The target is a response regulator transcription factor from Bacteroidaceae: MKQIHPDDLHDKYLQELRFFHFVRRQPKTKRTDFYLANKLRIKDAQGNYQFVLHRLFYVPSPIGNSLWLALCVYTPWSFGFSGKSRVVHSVTGEMMELGSQEDAQILSDREKQILRLIDKGLMSKEIASQLSISVHTVSRHRQEILSKLQVKSSIEACRVAKELGIL

The starting design is a 68-residue minibinder: MDVEEFVEELLRAIKKKFKLSKKRLKKLKKALEKIAKIIFKQGGKDGYYLVIIRIPPHKKVVVVIIKN

Predicted structure:
């Protein structure tokens, strides 16, 4: 199903990013107690959009604090909430919205500093010189930024950080 | 389809991609059982489940279509 309405893709991505960090902030024993529910428009075989319930579940890694697998389950829309997304507590059924209030904490201050320099066009050696750290340390921070923003490139990282208001 | 069948379908598909220790398989199965119980409690009647399993952020690993 790669025919999600373009307008829904952006909101889905941001909500999934916020949910990824929400789950990582939970105690290890409670990380499987939540899922993200999205209302999406998906084009059917006749070219018509249908409402679909997308549920995202994380399976935490048994080693460390990483989230190993994401299960994305798609079924016809059957939930009753208004709006586009809710975090659902699996045990109680309680629903909550994830807004922007934690977005500023996705990256550390040093990571934001490095990303601003990347956005200005500086290369890793220039960043290392300006911050008085090794190029290896800059490289490690760049990889951590990509992981925290769930993107593959520095260009995408700058774009996402600007959308979150943290760049 | 019931919880156990759903979980076994997902495990079979995951095992094709990963060599997992008995300890990791046991933890994975337990997590999948919990998720399946949630899905079936609130799942749509008479339909198909499309399940995409991925390694965050973007790597797609397995696609499973399951008739409810």
């Amino acid at each position: 199903m790669k025919q999600i309405h373009p307008d829904d893709l952006h909101d889905k991505y941001l909500q999934e990013l916020r949910f990824f960090h929400f789950v990582r902030r939970q105690p290890k024993t409670k990380r499987t107690d939540f899922y993200l529910a999205n209302k999406l428009r998906i084009k059917d075989a006749q070219g018509n959009y249908q409402f679909v319930l997308h549920r995202l579940f994380y399976v935490p890694s048994p080693i460390g604090n990483s989230l190993w697998l994401a299960l994305c389950v798609y079924t016809p829309w059957s939930f009753g909430f208004s709006g586009k997304s809710r975090v659902v507590h699996s045990v109680t059924g309680e629903m909550m919205e994830l807004g922007s209030q934690e977005d500023a904490q996705i990256l550390s201050d040093r990571e934001k500093q490095i990303l601003r320099l990347i956005d200005k066009g500086l290369m890793s050696k220039e960043i290392a010189s300006q911050l008085s750290i090794s190029v290896h340390t800059v490289s490690r921070h760049r990889q951590e930024i990509l992981s925290k923003l769930q993107v593959k490139s520095s260009i995408e990282a700058c774009r996402v950080a600007k959308e979150l208001g943290i760049l | 389809m019931d919880v156990e069948e759903f979980v076994e379908e997902l495990l079979r598909a995951i095992k094709k991609k990963f060599k997992l220790s008995k300890k990791r398989l046991k933890k994975l199965k337990k997590a999948l059982e919990k998720i399946a119980k949630i899905i079936f409690k609130q799942g749509g009647k008479d339909g198909y489940y499309l399940v995409i399993i991925r390694i965050p952020p973007h790597k797609k690993v397995v696609v499973v279509i399951i008739k409810n």

The site centres on a β-sheet of the target. The binder's first strand pairs with target A70, C72 and Y74 through backbone hydrogen bonds, while its second helix lies across target Y35, F57, V59, W68 and L71. All structures and outcomes here come from prediction, not measurement. Each variant is built on the working design, the best so far, and compared with it.

The first variant combines I14M, K27M and A31D, and scores above the starting design. The two methionines settle against target L69 and P62 respectively, which the old side chains only grazed, and D31 keeps alanine's contact with target V59. Better nonpolar contact may explain the gain, though no edit can be credited alone. All three enter the working design.

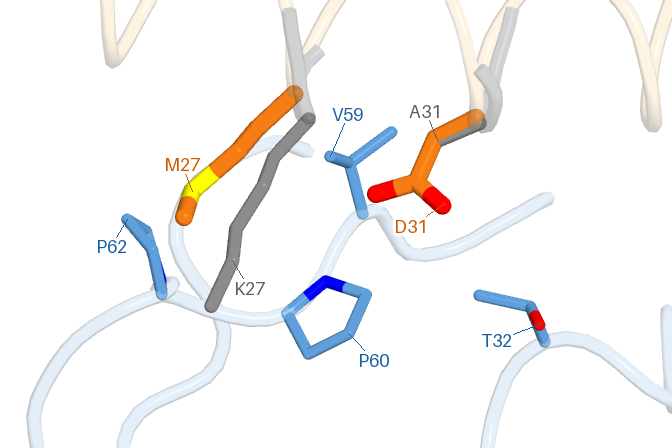
A31D and K27M near target T32, V59, P60 and P62, with old side chains gray, new ones orange and target residues blue. In every panel, a dashed line is a polar contact in that particular model; some don't hold up in repeat predictions, and the text doesn't count them.

L20K, Y49V and L50V together score below the working design. Lysine gives up the contact that L20 makes with target W68, while the valines still meet target T75 and Y74. Losing a hydrophobic partner for the tryptophan is a plausible cost, as is shrinking the strand's side chains.

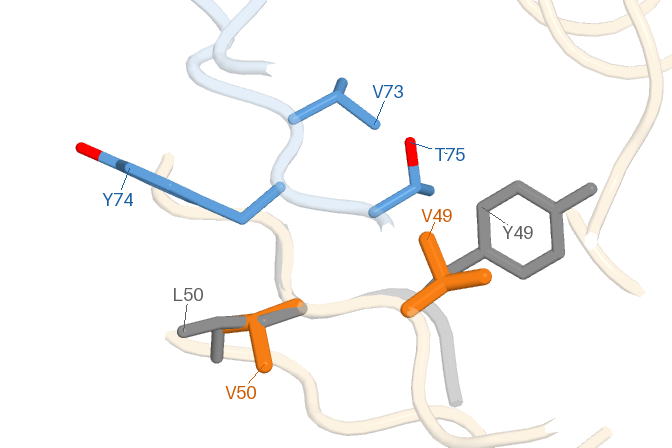
L50V and Y49V beside target V73, Y74 and T75.

With G43A, L50F and I55L, the variant also scores below. F50 adds target M1 to its contacts, L55 engages target W68 and L69 more fully, and position 43 stays off the interface. Binder P57, however, loses target Q150, so local gains may come at a price elsewhere.

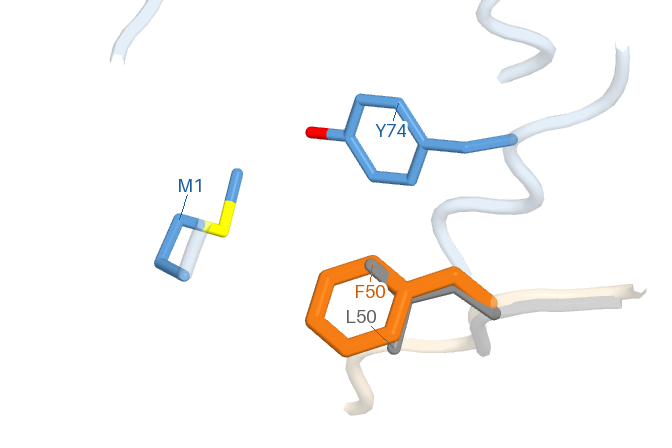
L50F with target M1 and Y74.

Pairing G44T with I52W puts the score below the working design's. W52 keeps the backbone bond to target C72 and the contact with target Y74, and also reaches target M1. Neither residue at 44 has a lasting target partner. These contacts do not explain the drop.

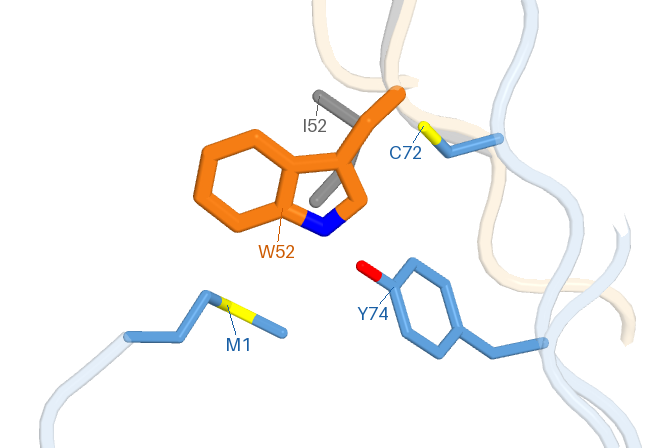
I52W among target M1, C72 and Y74.

Q42N, G43T and L50I score about level with the working design, which is kept. The shorter N42 loses the hydrogen bond to target Y35, T43 gains one to target R55, and I50 sits against target Y74 as leucine does. The loss and gain may offset each other.

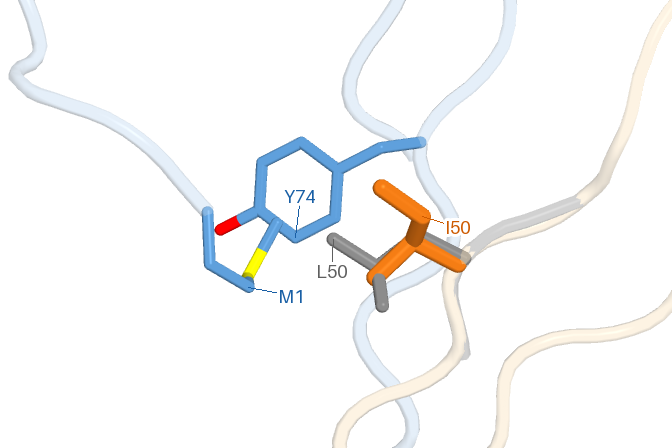
L50I next to target M1 and Y74.

K34N with I39V likewise scores about the same and is not adopted. V39 retains isoleucine's contacts with target R55, F57 and V73. N34 forfeits both a hydrogen bond to target T32 and a salt bridge to target D33, suggesting that these add little, as is common when water competes for polar groups.

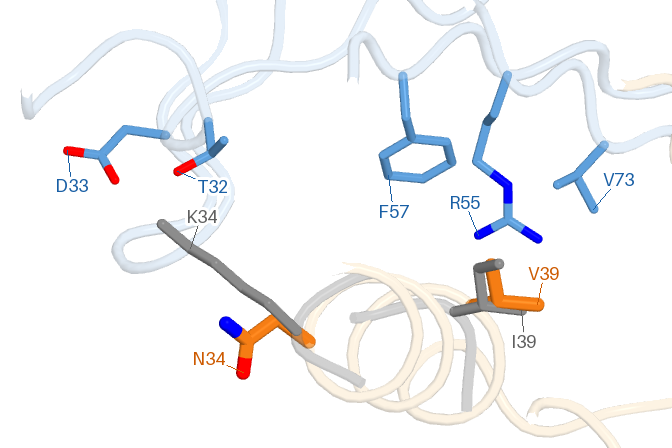
I39V and K34N with target T32, D33, R55, F57 and V73.

A variant carrying G43I and L50T scores below the working design. I43 makes new contacts with target R55 and T75. T50 keeps the backbone bond to target Y74, but its side chain meets target K2 in place of that tyrosine. A small polar residue may be a poor substitute for leucine beside an aromatic ring.

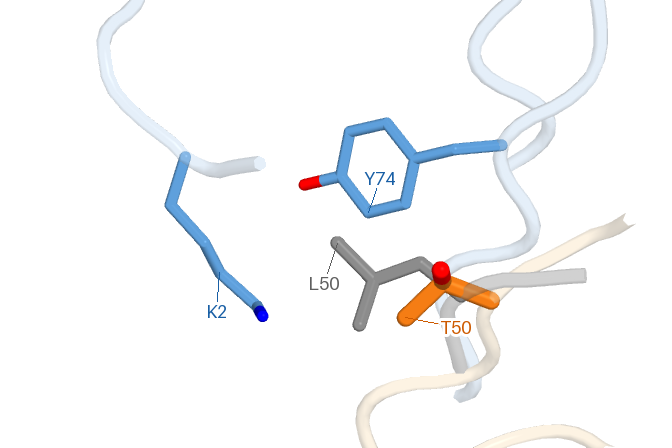
L50T alongside target K2 and Y74.

Y49S plus I52Y scores below as well. Y52 adds a hydrogen bond to target Y74 and side-chain contact with target C72, but S49 only brushes target T75, where tyrosine rested. The cost could be too little bulk at 49, too much at 52, or both.

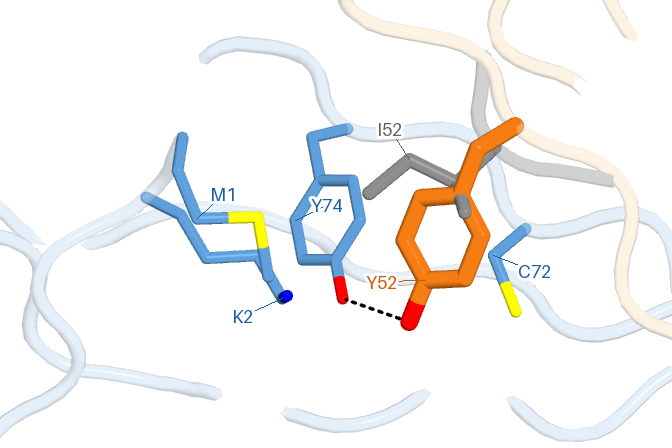
I52Y near target M1, K2, C72 and Y74.

Next come M14Y and Q42W, which score below the working design. Y14 lets go of target L69. W42 trades the hydrogen bond to target Y35 for one to the backbone of target S90. Binder L20 and R24 also leave target W68, and binder M27 leaves target P62, so the large rings appear to disturb packing beyond their own positions.

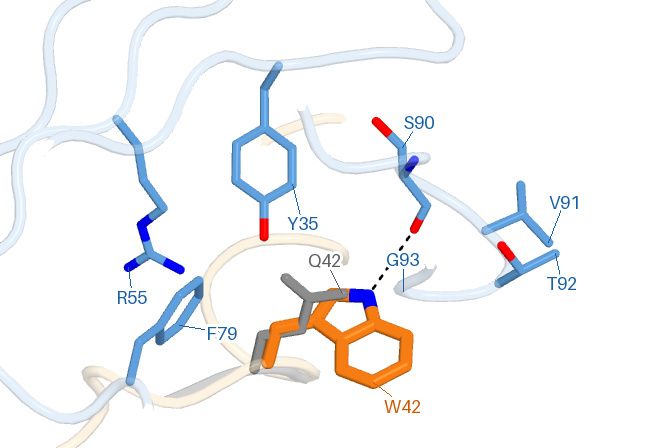
Q42W amid target Y35, F79, S90 and G93.

The combination of L20D and Q42I also scores below. D20 still touches target W68, but offers it a charge in place of a hydrocarbon, and I42 cannot make glutamine's hydrogen bond to target Y35. The whole binder shifts and its D31 loses target V59, making the cause hard to localize.

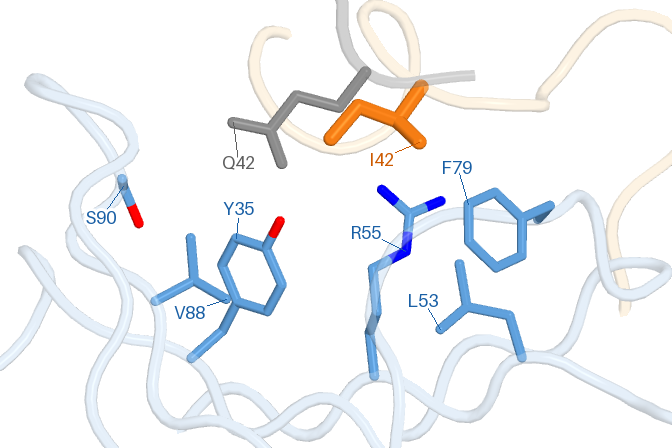
Q42I with target Y35, R55, F79 and S90.

K26R and I38T yield a variant that scores above the working design. T38 preserves isoleucine's contacts with target Y35, F57 and S90 and adds a hydrogen bond to the backbone of that serine. Nearby, binder Q42 leaves target F79 and bonds to the backbone of target H89 and S90, while binder G43 bonds to target R55. Position 26 has no consistent target contact either way, so this polar network is the likelier cause, although I38T is not tested alone. Both edits are carried forward.

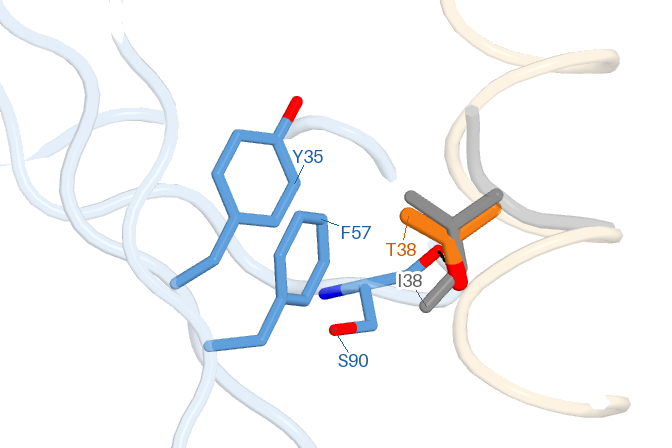
I38T against target Y35, F57 and S90.

Against this new working design, T38N with P56V scores below. V56 broadens its contacts and forms a backbone bond with target W68. N38 still bonds to target S90 but loses target F57, and binder Q42 loses its bonds to target H89 and S90. Threonine's mix of methyl and hydroxyl may suit this partly aromatic spot better than an amide.

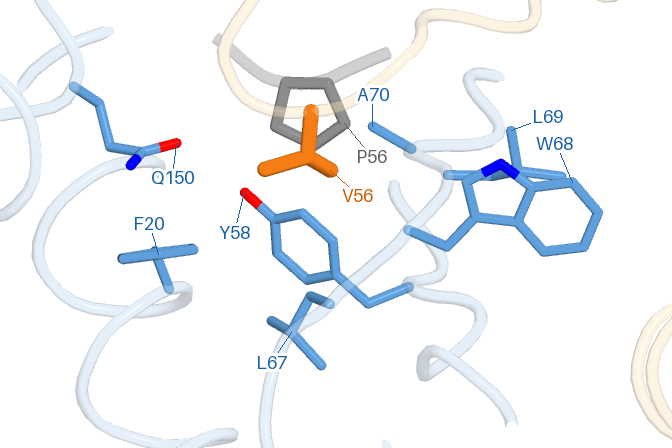
P56V among target F20, Y58, L67, W68 and L69.

Y49F, R54I and P56L leave the score essentially unchanged, and the working design stands. F49 touches target V73 as well as target T75, I54 keeps the backbone bond to target A70, and L56 adds one to target W68. Possibly balancing these gains, binder L20 loses target W68 and binder T38 loses target F57.

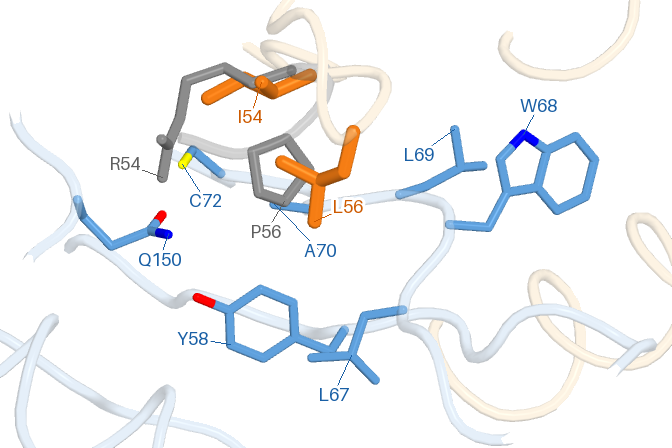
P56L and R54I beside target Y58, L67, W68 and A70.

The variant with L20M, K34R and V51L scores below the working design. M20 drifts from target W68, and R34 touches target T32 without lysine's polar bonds. L51 reaches target L71 while binder L32 loses it. Since K34N shed similar bonds in a level variant, the altered hydrophobic packing seems the stronger suspect.

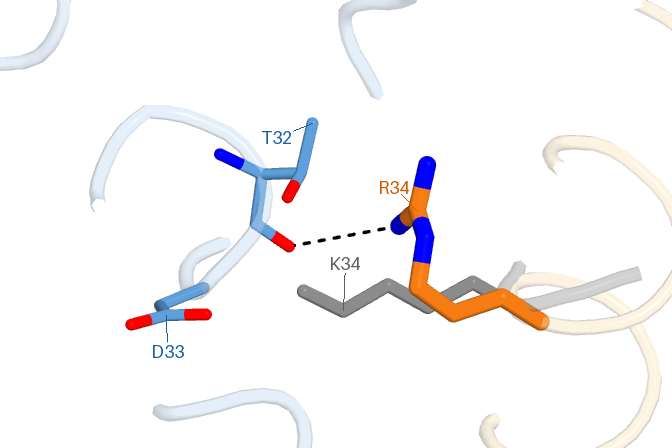
K34R next to target T32 and D33.

L28I and L50T together score below too. Both keep their partners, target W68 and Y74 respectively, though binder P56 loses target Y58. The contacts offer little explanation, but T50 again accompanies a drop.

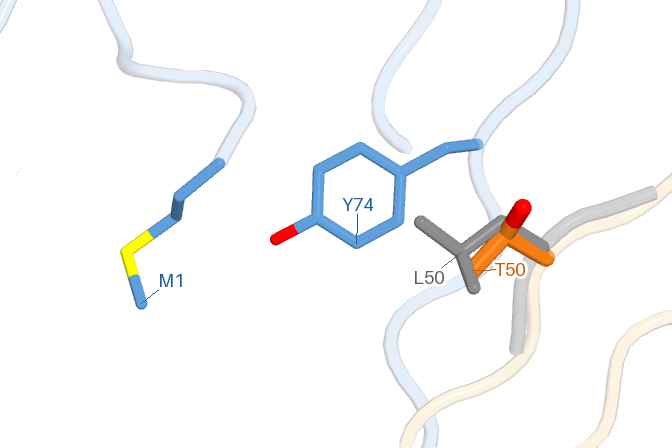
L50T near target M1 and Y74.

Introducing R24D and I55D takes the score below that of the working design. The short D24 no longer reaches target W68, and D55 places a carboxylate against target L69, where shedding its water is probably costly. Binder P56 also comes away from target Y58 and L69.

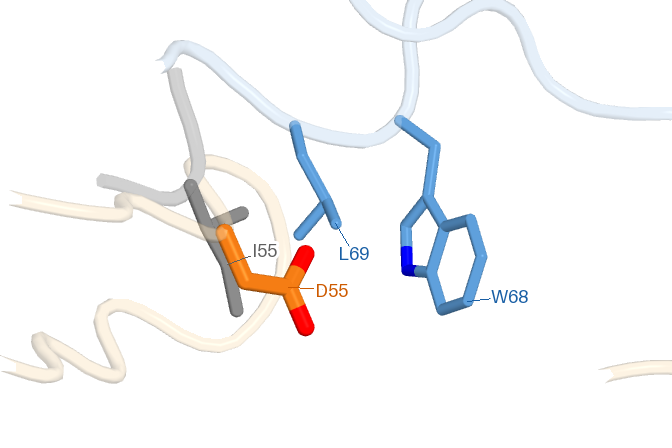
I55D beside target W68 and L69.

R24D paired with L28I scores below the working design. D24 again loses target W68, while I28 keeps it. Binder V51 and I55 gain contacts as binder L32 and P56 lose some. Arginine's long side chain may cover the tryptophan better, though neither edit is isolated.

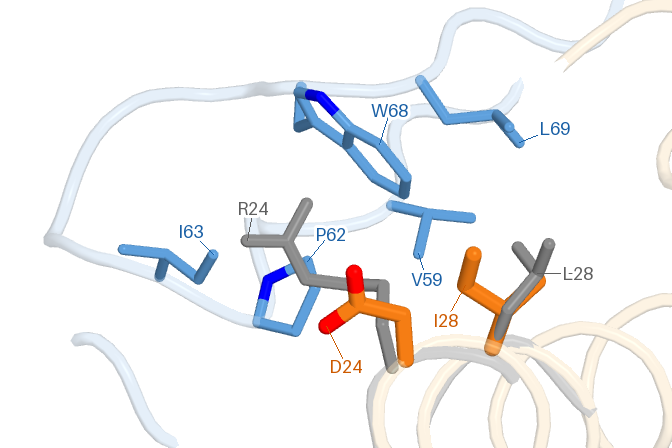
L28I and R24D with target V59, P62, W68 and L69.

The best design overall carries I14M, K26R, K27M, A31D and I38T, and scores above the start with a confidently predicted interface: MDVEEFVEELLRAMKKKFKLSKKRLRMLKKDLEKIAKTIFKQGGKDGYYLVIIRIPPHKKVVVVIIKN

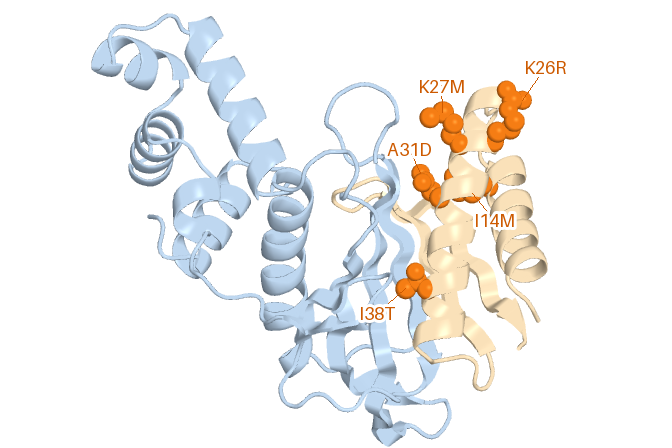
The final complex, with the target pale blue, the binder pale orange and side chains that differ from the start as orange spheres.

For this target, the predictions favor a binder whose strand pairs through positions 50, 52 and 54 with target Y74, C72 and A70, while hydrophobic side chains at 32, 35, 39, 51 and 53 cover the sheet. Along that strand they lean toward an aromatic residue at 49, leucine or isoleucine at 50, and isoleucine at 52 and 55. Around target P62, W68 and L69, they favor methionines at binder positions 14 and 27 together with L20, R24 and L28. Near target Y35 and S90, they prefer modest side chains that both pack and hydrogen bond, as binder T38 and Q42 do. The salt bridge from binder K34 appears dispensable.

Because the edits come in groups, the things to avoid are inferences too. Weaker predicted binding accompanies replacing binder L20, placing aspartate at 24 or 55, putting small polar residues at 49 or 50, and adding bulky aromatics at 14, 42, 50 or 52, even when those rings make new contacts.